Nanobody mutations against a DNA binding HTH domain-containing protein

The target is a DNA binding HTH domain-containing protein, or one domain of it: MIKVNELRGIIAKNGLTQSQVARKLDIVPQTFYEKMKKGIFGSDEISVMIKELHIENPMDIFFADDVT

The starting nanobody, numbered sequentially along the chain: DVQLVESGGGLVQPGGSLRLSCAASGFTIDSYTMGWFRQAPGKEREFIGAILAMIDLTYYAVSEKGRFTISRDNSKNTLYLQMNSLRPEDTAVYYCAALAPDSTRLTAGGAYLYWGQGTLVTVSS

The predicted pose of the binder on its target:
């Protein structure tokens, strides 16, 4: 389960809008909004976000349900 | 035609080191999150670690922290597992696998689309 609220905060801390992040992912903003609502992104999309948003603790945000 | 082929397994003494290779064909290895798993005789398959698609960010199972290192060489389309300080308990068949593009379940073997045939590592005196 992706921690969408944490991701939303990280986007804002980077000074970006969700539509600007969608552009970095090469998807239209509507698709990005639906993915945020569902909490589901592809592996490539997650990796781009980690790199572009400089995410320091990606396991806690994108892979939290898998930590056991 | 997707294929993963592990190599580099063999007999090694306790405390030794071994580097496993996983050669990919039919896809670009950098495009997938790639994982390493192992299965000892009579045991369930165990997640070792993964390297994320497109970046050099790795995640390891807590039990393997510090002994194993995952890397890839995109010019050779090959994934590596460096294993140090090997113990008899590391004896297993080691597998590489490619995570389904829409999955975030790194440790769940059922989330992986493509698998190698495995390479046997035996740690014994």
């Amino acid at each position: 389960m992706i921690k969408v609220n944490e991701l939303r905060g990280i986007i804002a801390k980077n000074g970006l809008t969700q539509s600007q992040v969608a552009r970095k992912l090469d998807i239209v903003p509507q698709t990005f909004y639906e993915k945020m609502k569902k909490g589901i992104f592809g592996s490539d999309e997650i990796s781009v976000m980690i790199k572009e948003l400089h995410i320091e603790n990606p396991m806690d945000i994108f892979f939290a349900d898998d930590v056991t | 035609d997707v294929q993963l082929v592990e190599s580099g397994g063999g007999l090694v003494q306790p405390g030794g080191s071994l580097r496993l290779s996983c050669a990919a064909s039919g896809f670009t290895i950098d495009s997938y999150t790639m994982g390493w798993f192992r299965q000892a005789p009579g045991k369930e398959r165990e997640f070792i670690g993964a390297i994320l698609a497109m970046i050099d960010l790795t995640y390891y199972a807590v039990s393997e922290k510090g002994r194993f290192t995952i890397s890839r060489d995109n010019s050779k389309n090959t994934l590596y597992l460096q294993m140090n300080s090997l113990r008899p308990e590391d004896t297993a068949v080691y597998y590489c696998a490619a995570l389904a593009p829409d999955s975030t379940r790194l440790t769940a073997g059922g989330a992986y689309l493509y698998w190698g045939q495995g390479t046997l590592v035996t740690v014994s005196s």

Every structure and effect on binding described here comes from calculation rather than experiment.

Problem: How does the nanobody fare with T to I at position 33 in CDR1 and G to E at position 110 in CDR3?

Solution: The variant is predicted to bind far more tightly and becomes the running best. The starting design has no reliable placement on the target, but now I33 rests against target S43 and F63, while E110 makes no lasting contact. Added hydrophobic packing plausibly helps, though neither mutation is tested alone.

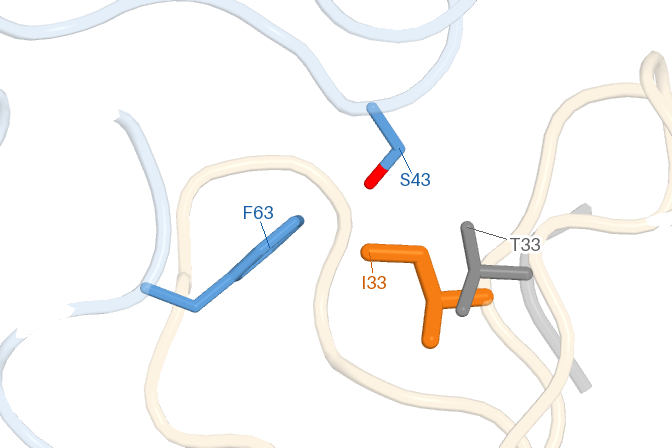
T to I at position 33, with the old side chain gray, the new one orange, and target S43 and F63 blue. The close-ups each come from a single predicted structure, whose polar contacts are dashed; some don't hold up in repeat predictions, and the text doesn't count them.

Problem: What follows from Y to S at position 32, I to Q at 55, L to K at 57 and T to I at 104?

Solution: The calculation strongly disfavors this variant and cannot place it reliably. In the running best, CDR2 residue I55 lies against target S47, I50 and K51, L57 against target P58, and T104 against target F62 and F63. Polar replacements in CDR2 may suit this largely nonpolar packing poorly.

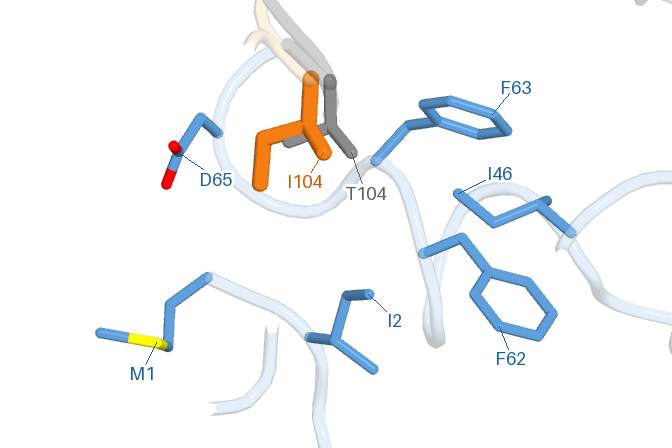
T to I at position 104, overlaid on the earlier pose near target I46, F62 and F63.

Problem: What about I to Y at position 33, L to F at 52, P to F at 101 and T to K at 107?

Solution: It comes out far behind in the prediction, with no settled binding mode. Binder I33 and L52 both contact target F63, where larger rings may crowd each other. Lysine also removes the hydroxyl of T107, a residue that hydrogen bonds to target D66.

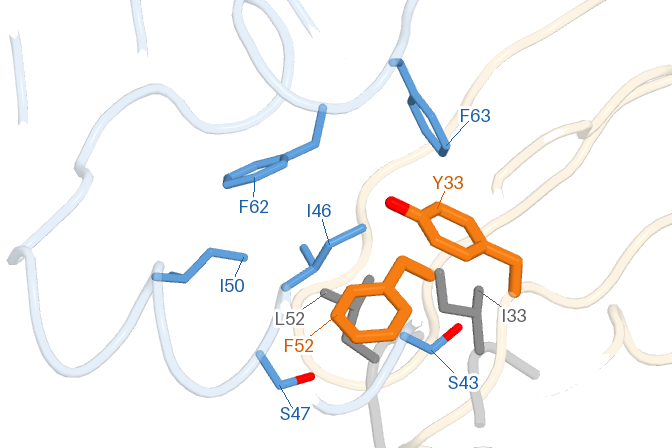
L to F at position 52 and I to Y at 33, near target S43, F62 and F63.

Problem: How do S to A at position 31, L to F at 57, D to S at 102 and L to A at 106 affect the complex?

Solution: They are predicted to destabilize it. Binder F57 reaches target M59, A106 keeps the leucine's partners, and R105 gains a salt bridge to target D66. However, binder L52 and T104 lose their packing against target F63, which may outweigh those gains.

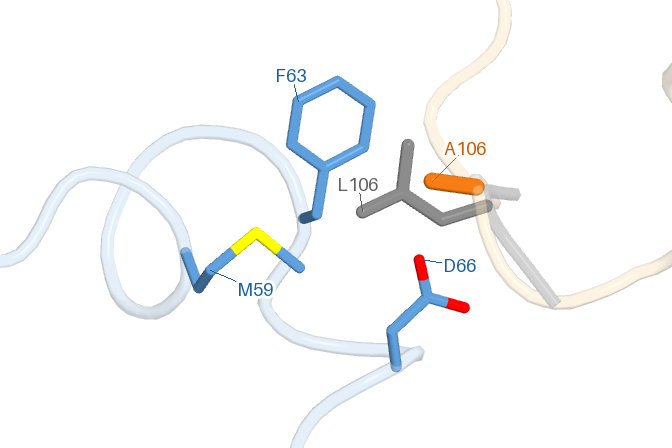
L to A at position 106, near target M59, F63 and D66.

Problem: Within CDR3, what do P to L at position 101 and T to F at 104 do?

Solution: Binding becomes much less likely by the model, and the placement is uncertain. The backbone of binder P101 hydrogen bonds to target S43, while T104 sits against target F62 and F63. Extra bulk at 104 may displace the loop.

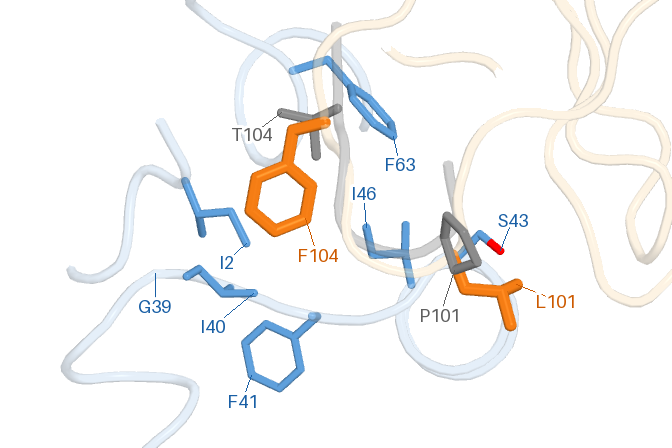
T to F at position 104 and P to L at 101, near target F41, S43 and F63.

Problem: What happens with I to T at position 33 and I to V at 55?

Solution: The variant is predicted to bind far more weakly and loses its defined pose. Threonine offers target F63 less hydrophobic surface, while valine shortens the side chain facing target I50. Either could contribute.

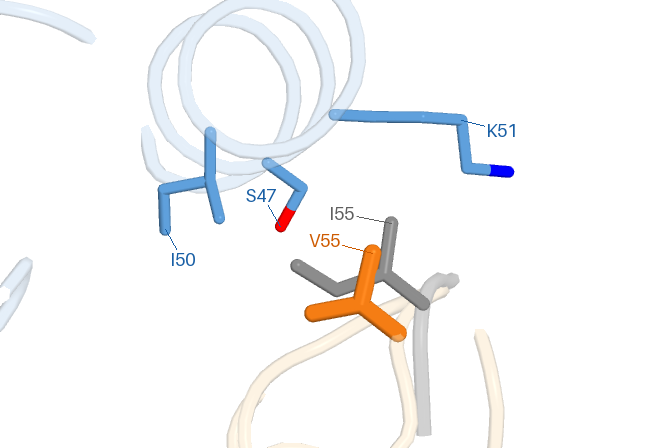
I to V at position 55, near target S47, I50 and K51.

Problem: And if I to V at position 55 is paired with T to S at 107?

Solution: This pair is disfavored by the calculation. Binder V55 only grazes target S47 and K51, M54 loses its packing with target D44, and S107 keeps only side-chain hydrogen bonding to target D66. A pose survives with V55, suggesting that losing I33 matters in the previous variant.

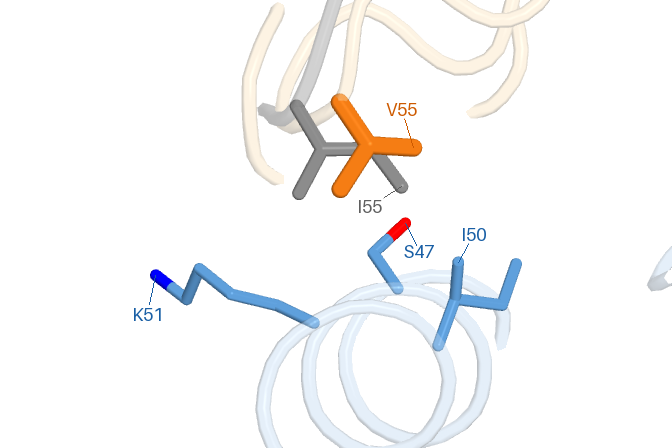
I to V at position 55, beside target S47, I50 and K51.

Problem: How do I to R at position 55 and Y to F at 59 fare?

Solution: They are predicted to destabilize the complex greatly, leaving no dependable pose. Arginine would bring positive charge near target K51, a possible repulsion. Phenylalanine lacks the hydroxyl through which binder Y59 bonds to the backbone of target D66.

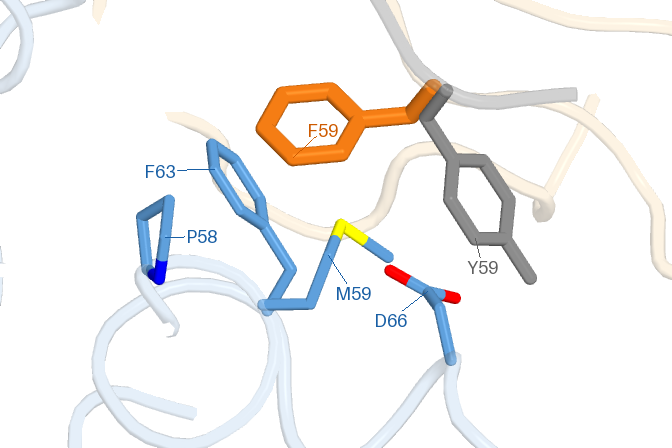
Y to F at position 59, near target M59, F63 and D66.

Problem: What is the effect of Y to N at position 59 and R to Y at 105?

Solution: The variant comes out behind in the prediction. Binder N59 still meets target M59 but no longer bonds to target D66, and position 105 stays peripheral. Binder T104 again loses packing with target F63, which may add to the cost.

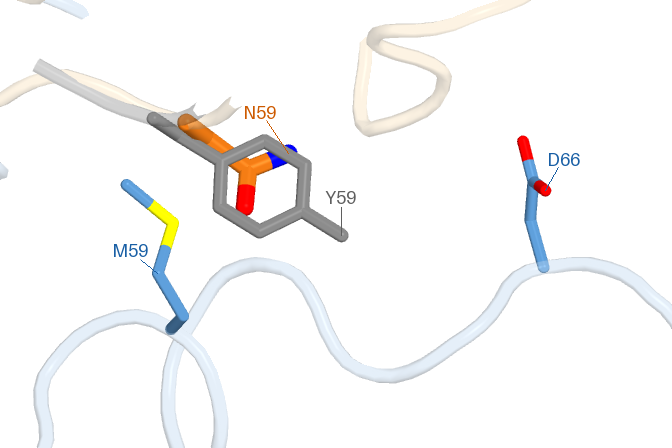
Y to N at position 59, near target M59 and D66.

Problem: What comes of S to N at position 31 and D to Y at 102?

Solution: The calculation favors this variant, which becomes the running best. Where aspartate only brushes target I40, F41 and G42, Y102 lies against that loop. N31 remains marginal, so the ring is the likelier contributor. The gain comes despite binder Y59 losing its bond to target D66.

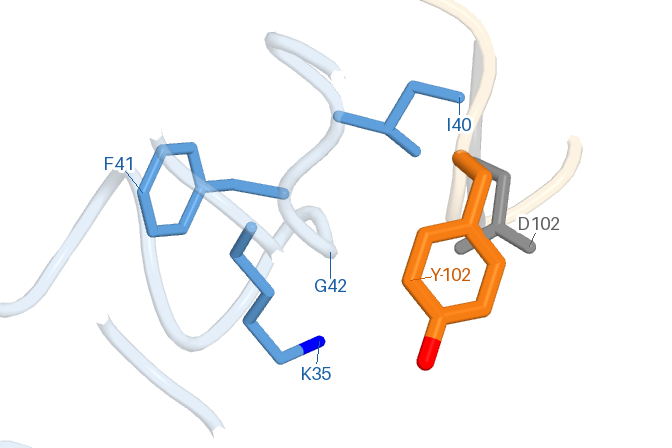
D to Y at position 102, near target I40, F41 and G42.

Problem: How do Y to H at position 32, I to V at 55, L to F at 57 and P to Y at 101 compare?

Solution: Predicted binding is about unchanged, so the running best stays. Binder Y101 preserves the backbone bonding to target S43 and adds packing and a hydrogen bond with target D44. Binder T104 loses its fit against target F62 and F63, so gains and losses may cancel.

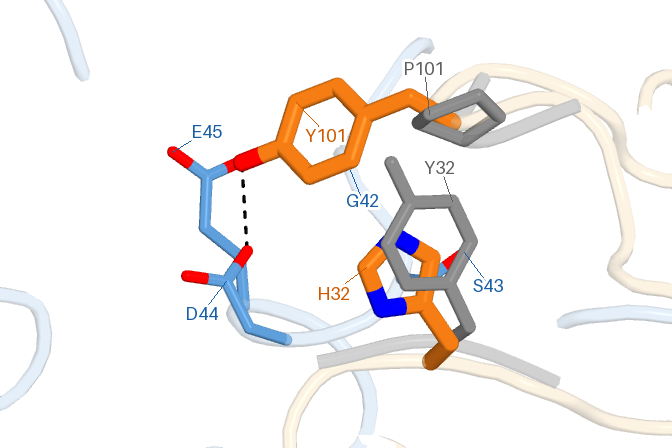
P to Y at position 101 and Y to H at 32, near target G42, S43 and D44.

Problem: What about N to D at position 31, Y to E at 32, P to N at 101 and Y to S at 102?

Solution: The variant is far less likely to bind, by the model, and has no clear placement. Serine removes the ring lying along target I40 to G42, and the new CDR1 acids may repel target D44.

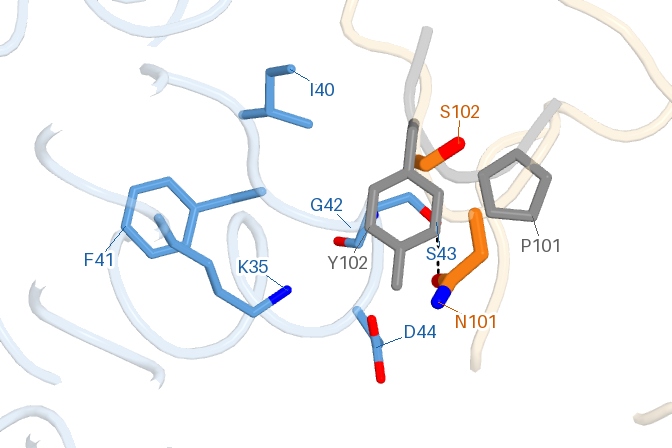
P to N at position 101 and Y to S at 102, near target I40, F41, S43 and D44.

Problem: What does Y to F at both positions 59 and 102 do?

Solution: It is predicted to weaken binding. Binder F102 keeps the same partners, and F59 exchanges target V67 for F63. The contacts do not clearly explain the loss.

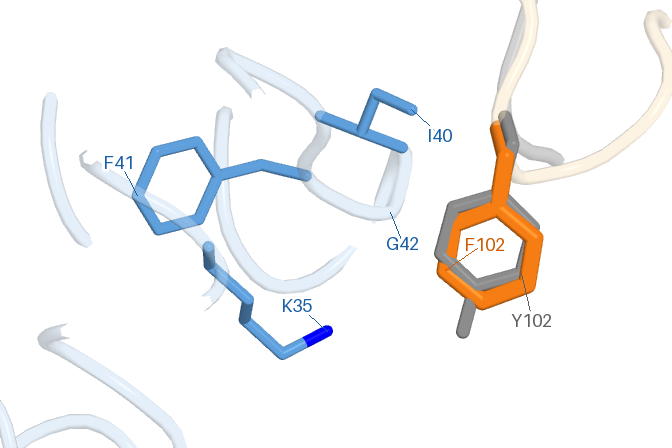
Y to F at position 102, near target I40, F41 and G42.

Problem: Where do N to H at position 31 and Y to V at 59 leave the design?

Solution: It falls behind in the prediction. Binder H31 gains hydrogen bonds to target S43 and D44, but P101 loses some bonding to target S43 and V59 no longer reaches target V67. These losses may dominate.

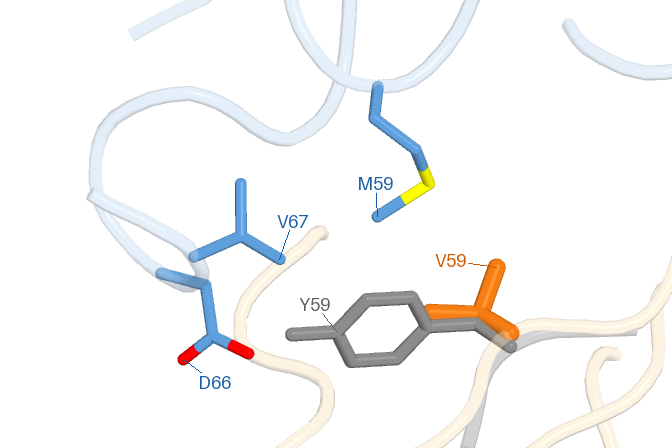
Y to V at position 59, near target M59, D66 and V67.

Problem: What results from Y to G at position 59, A to R at 100, S to G at 103 and T to S at 107?

Solution: They are predicted to stabilize the complex, giving a new running best. The pose shifts, and binder R100 forms a salt bridge with target D44 and takes over backbone bonding to target S43 from P101. Both glycines touch only lightly, and S107 holds target D66. Framework F47 and V62 now meet target V67, and Y60 pairs backbones with target T68. Removing the ring at 59 may let the target's tail approach, though no mutation is isolated.

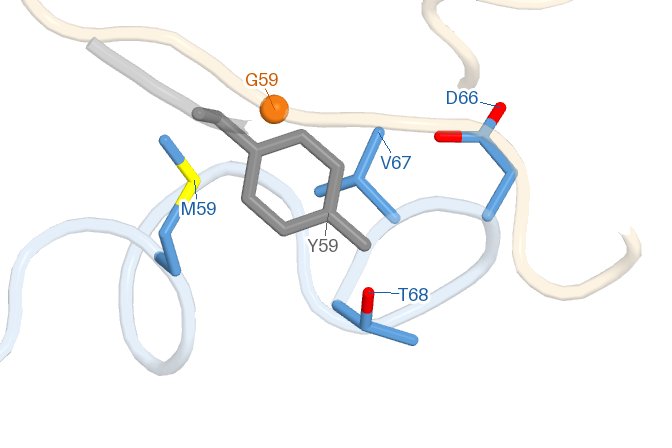
Y to G at position 59, near target M59, V67 and T68.

Problem: How do M to H at position 54, L to W at 57, G to L at 103 and T to V at 104 fare?

Solution: They are strongly disfavored by the calculation, with no trustworthy pose. Binder M54 normally fits against target D44, S47 and V48, and L57 against target P58 and M59, while G103 and T104 adjoin the target's N terminus. Bulkier or differently shaped side chains may not fit there.

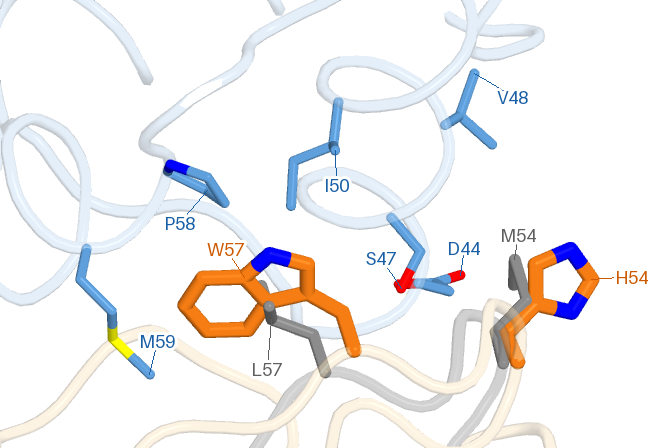
L to W at position 57 and M to H at 54, near target S47, V48, P58 and M59.

The best design overall carries N31, I33, G59, R100, Y102, G103, S107 and E110, and is predicted to bind far more tightly than the start, with a confidently modelled interface: DVQLVESGGGLVQPGGSLRLSCAASGFTIDNYIMGWFRQAPGKEREFIGAILAMIDLTGYAVSEKGRFTISRDNSKNTLYLQMNSLRPEDTAVYYCAALRPYGTRLSAGEAYLYWGQGTLVTVSS

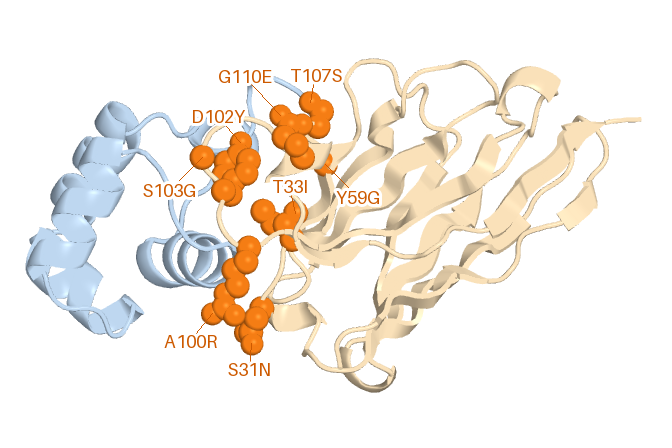
The final complex, with the target pale blue, the binder pale orange and side chains that differ from the start as orange spheres.

The predictions favor hydrophobic cover for target F63, supplied by binder I33, L52, L106 and Y102. In the final pose that tyrosine also contacts target I2 and I46 and hydrogen bonds to the backbones of target M1, F41 and F62. Medium-sized nonpolar residues at binder positions 54, 55 and 57 suit the helical surface around target S47, I50 and P58.

Around this core, the predictions favor backbone bonding to target S43, arginine at 100 facing target D44, and a small hydroxyl side chain at 107 for target D66. Glycine at 59 accompanies framework contacts with the target's tail, although every other replacement tried there belongs to a losing variant. Since mutations always come in groups, the cautions are inferences: avoid uncovering target F63, enlarging positions 33 and 52, putting polar or charged residues at 55 and 57, adding acids near target D44, or replacing T104 with a hydrophobic residue.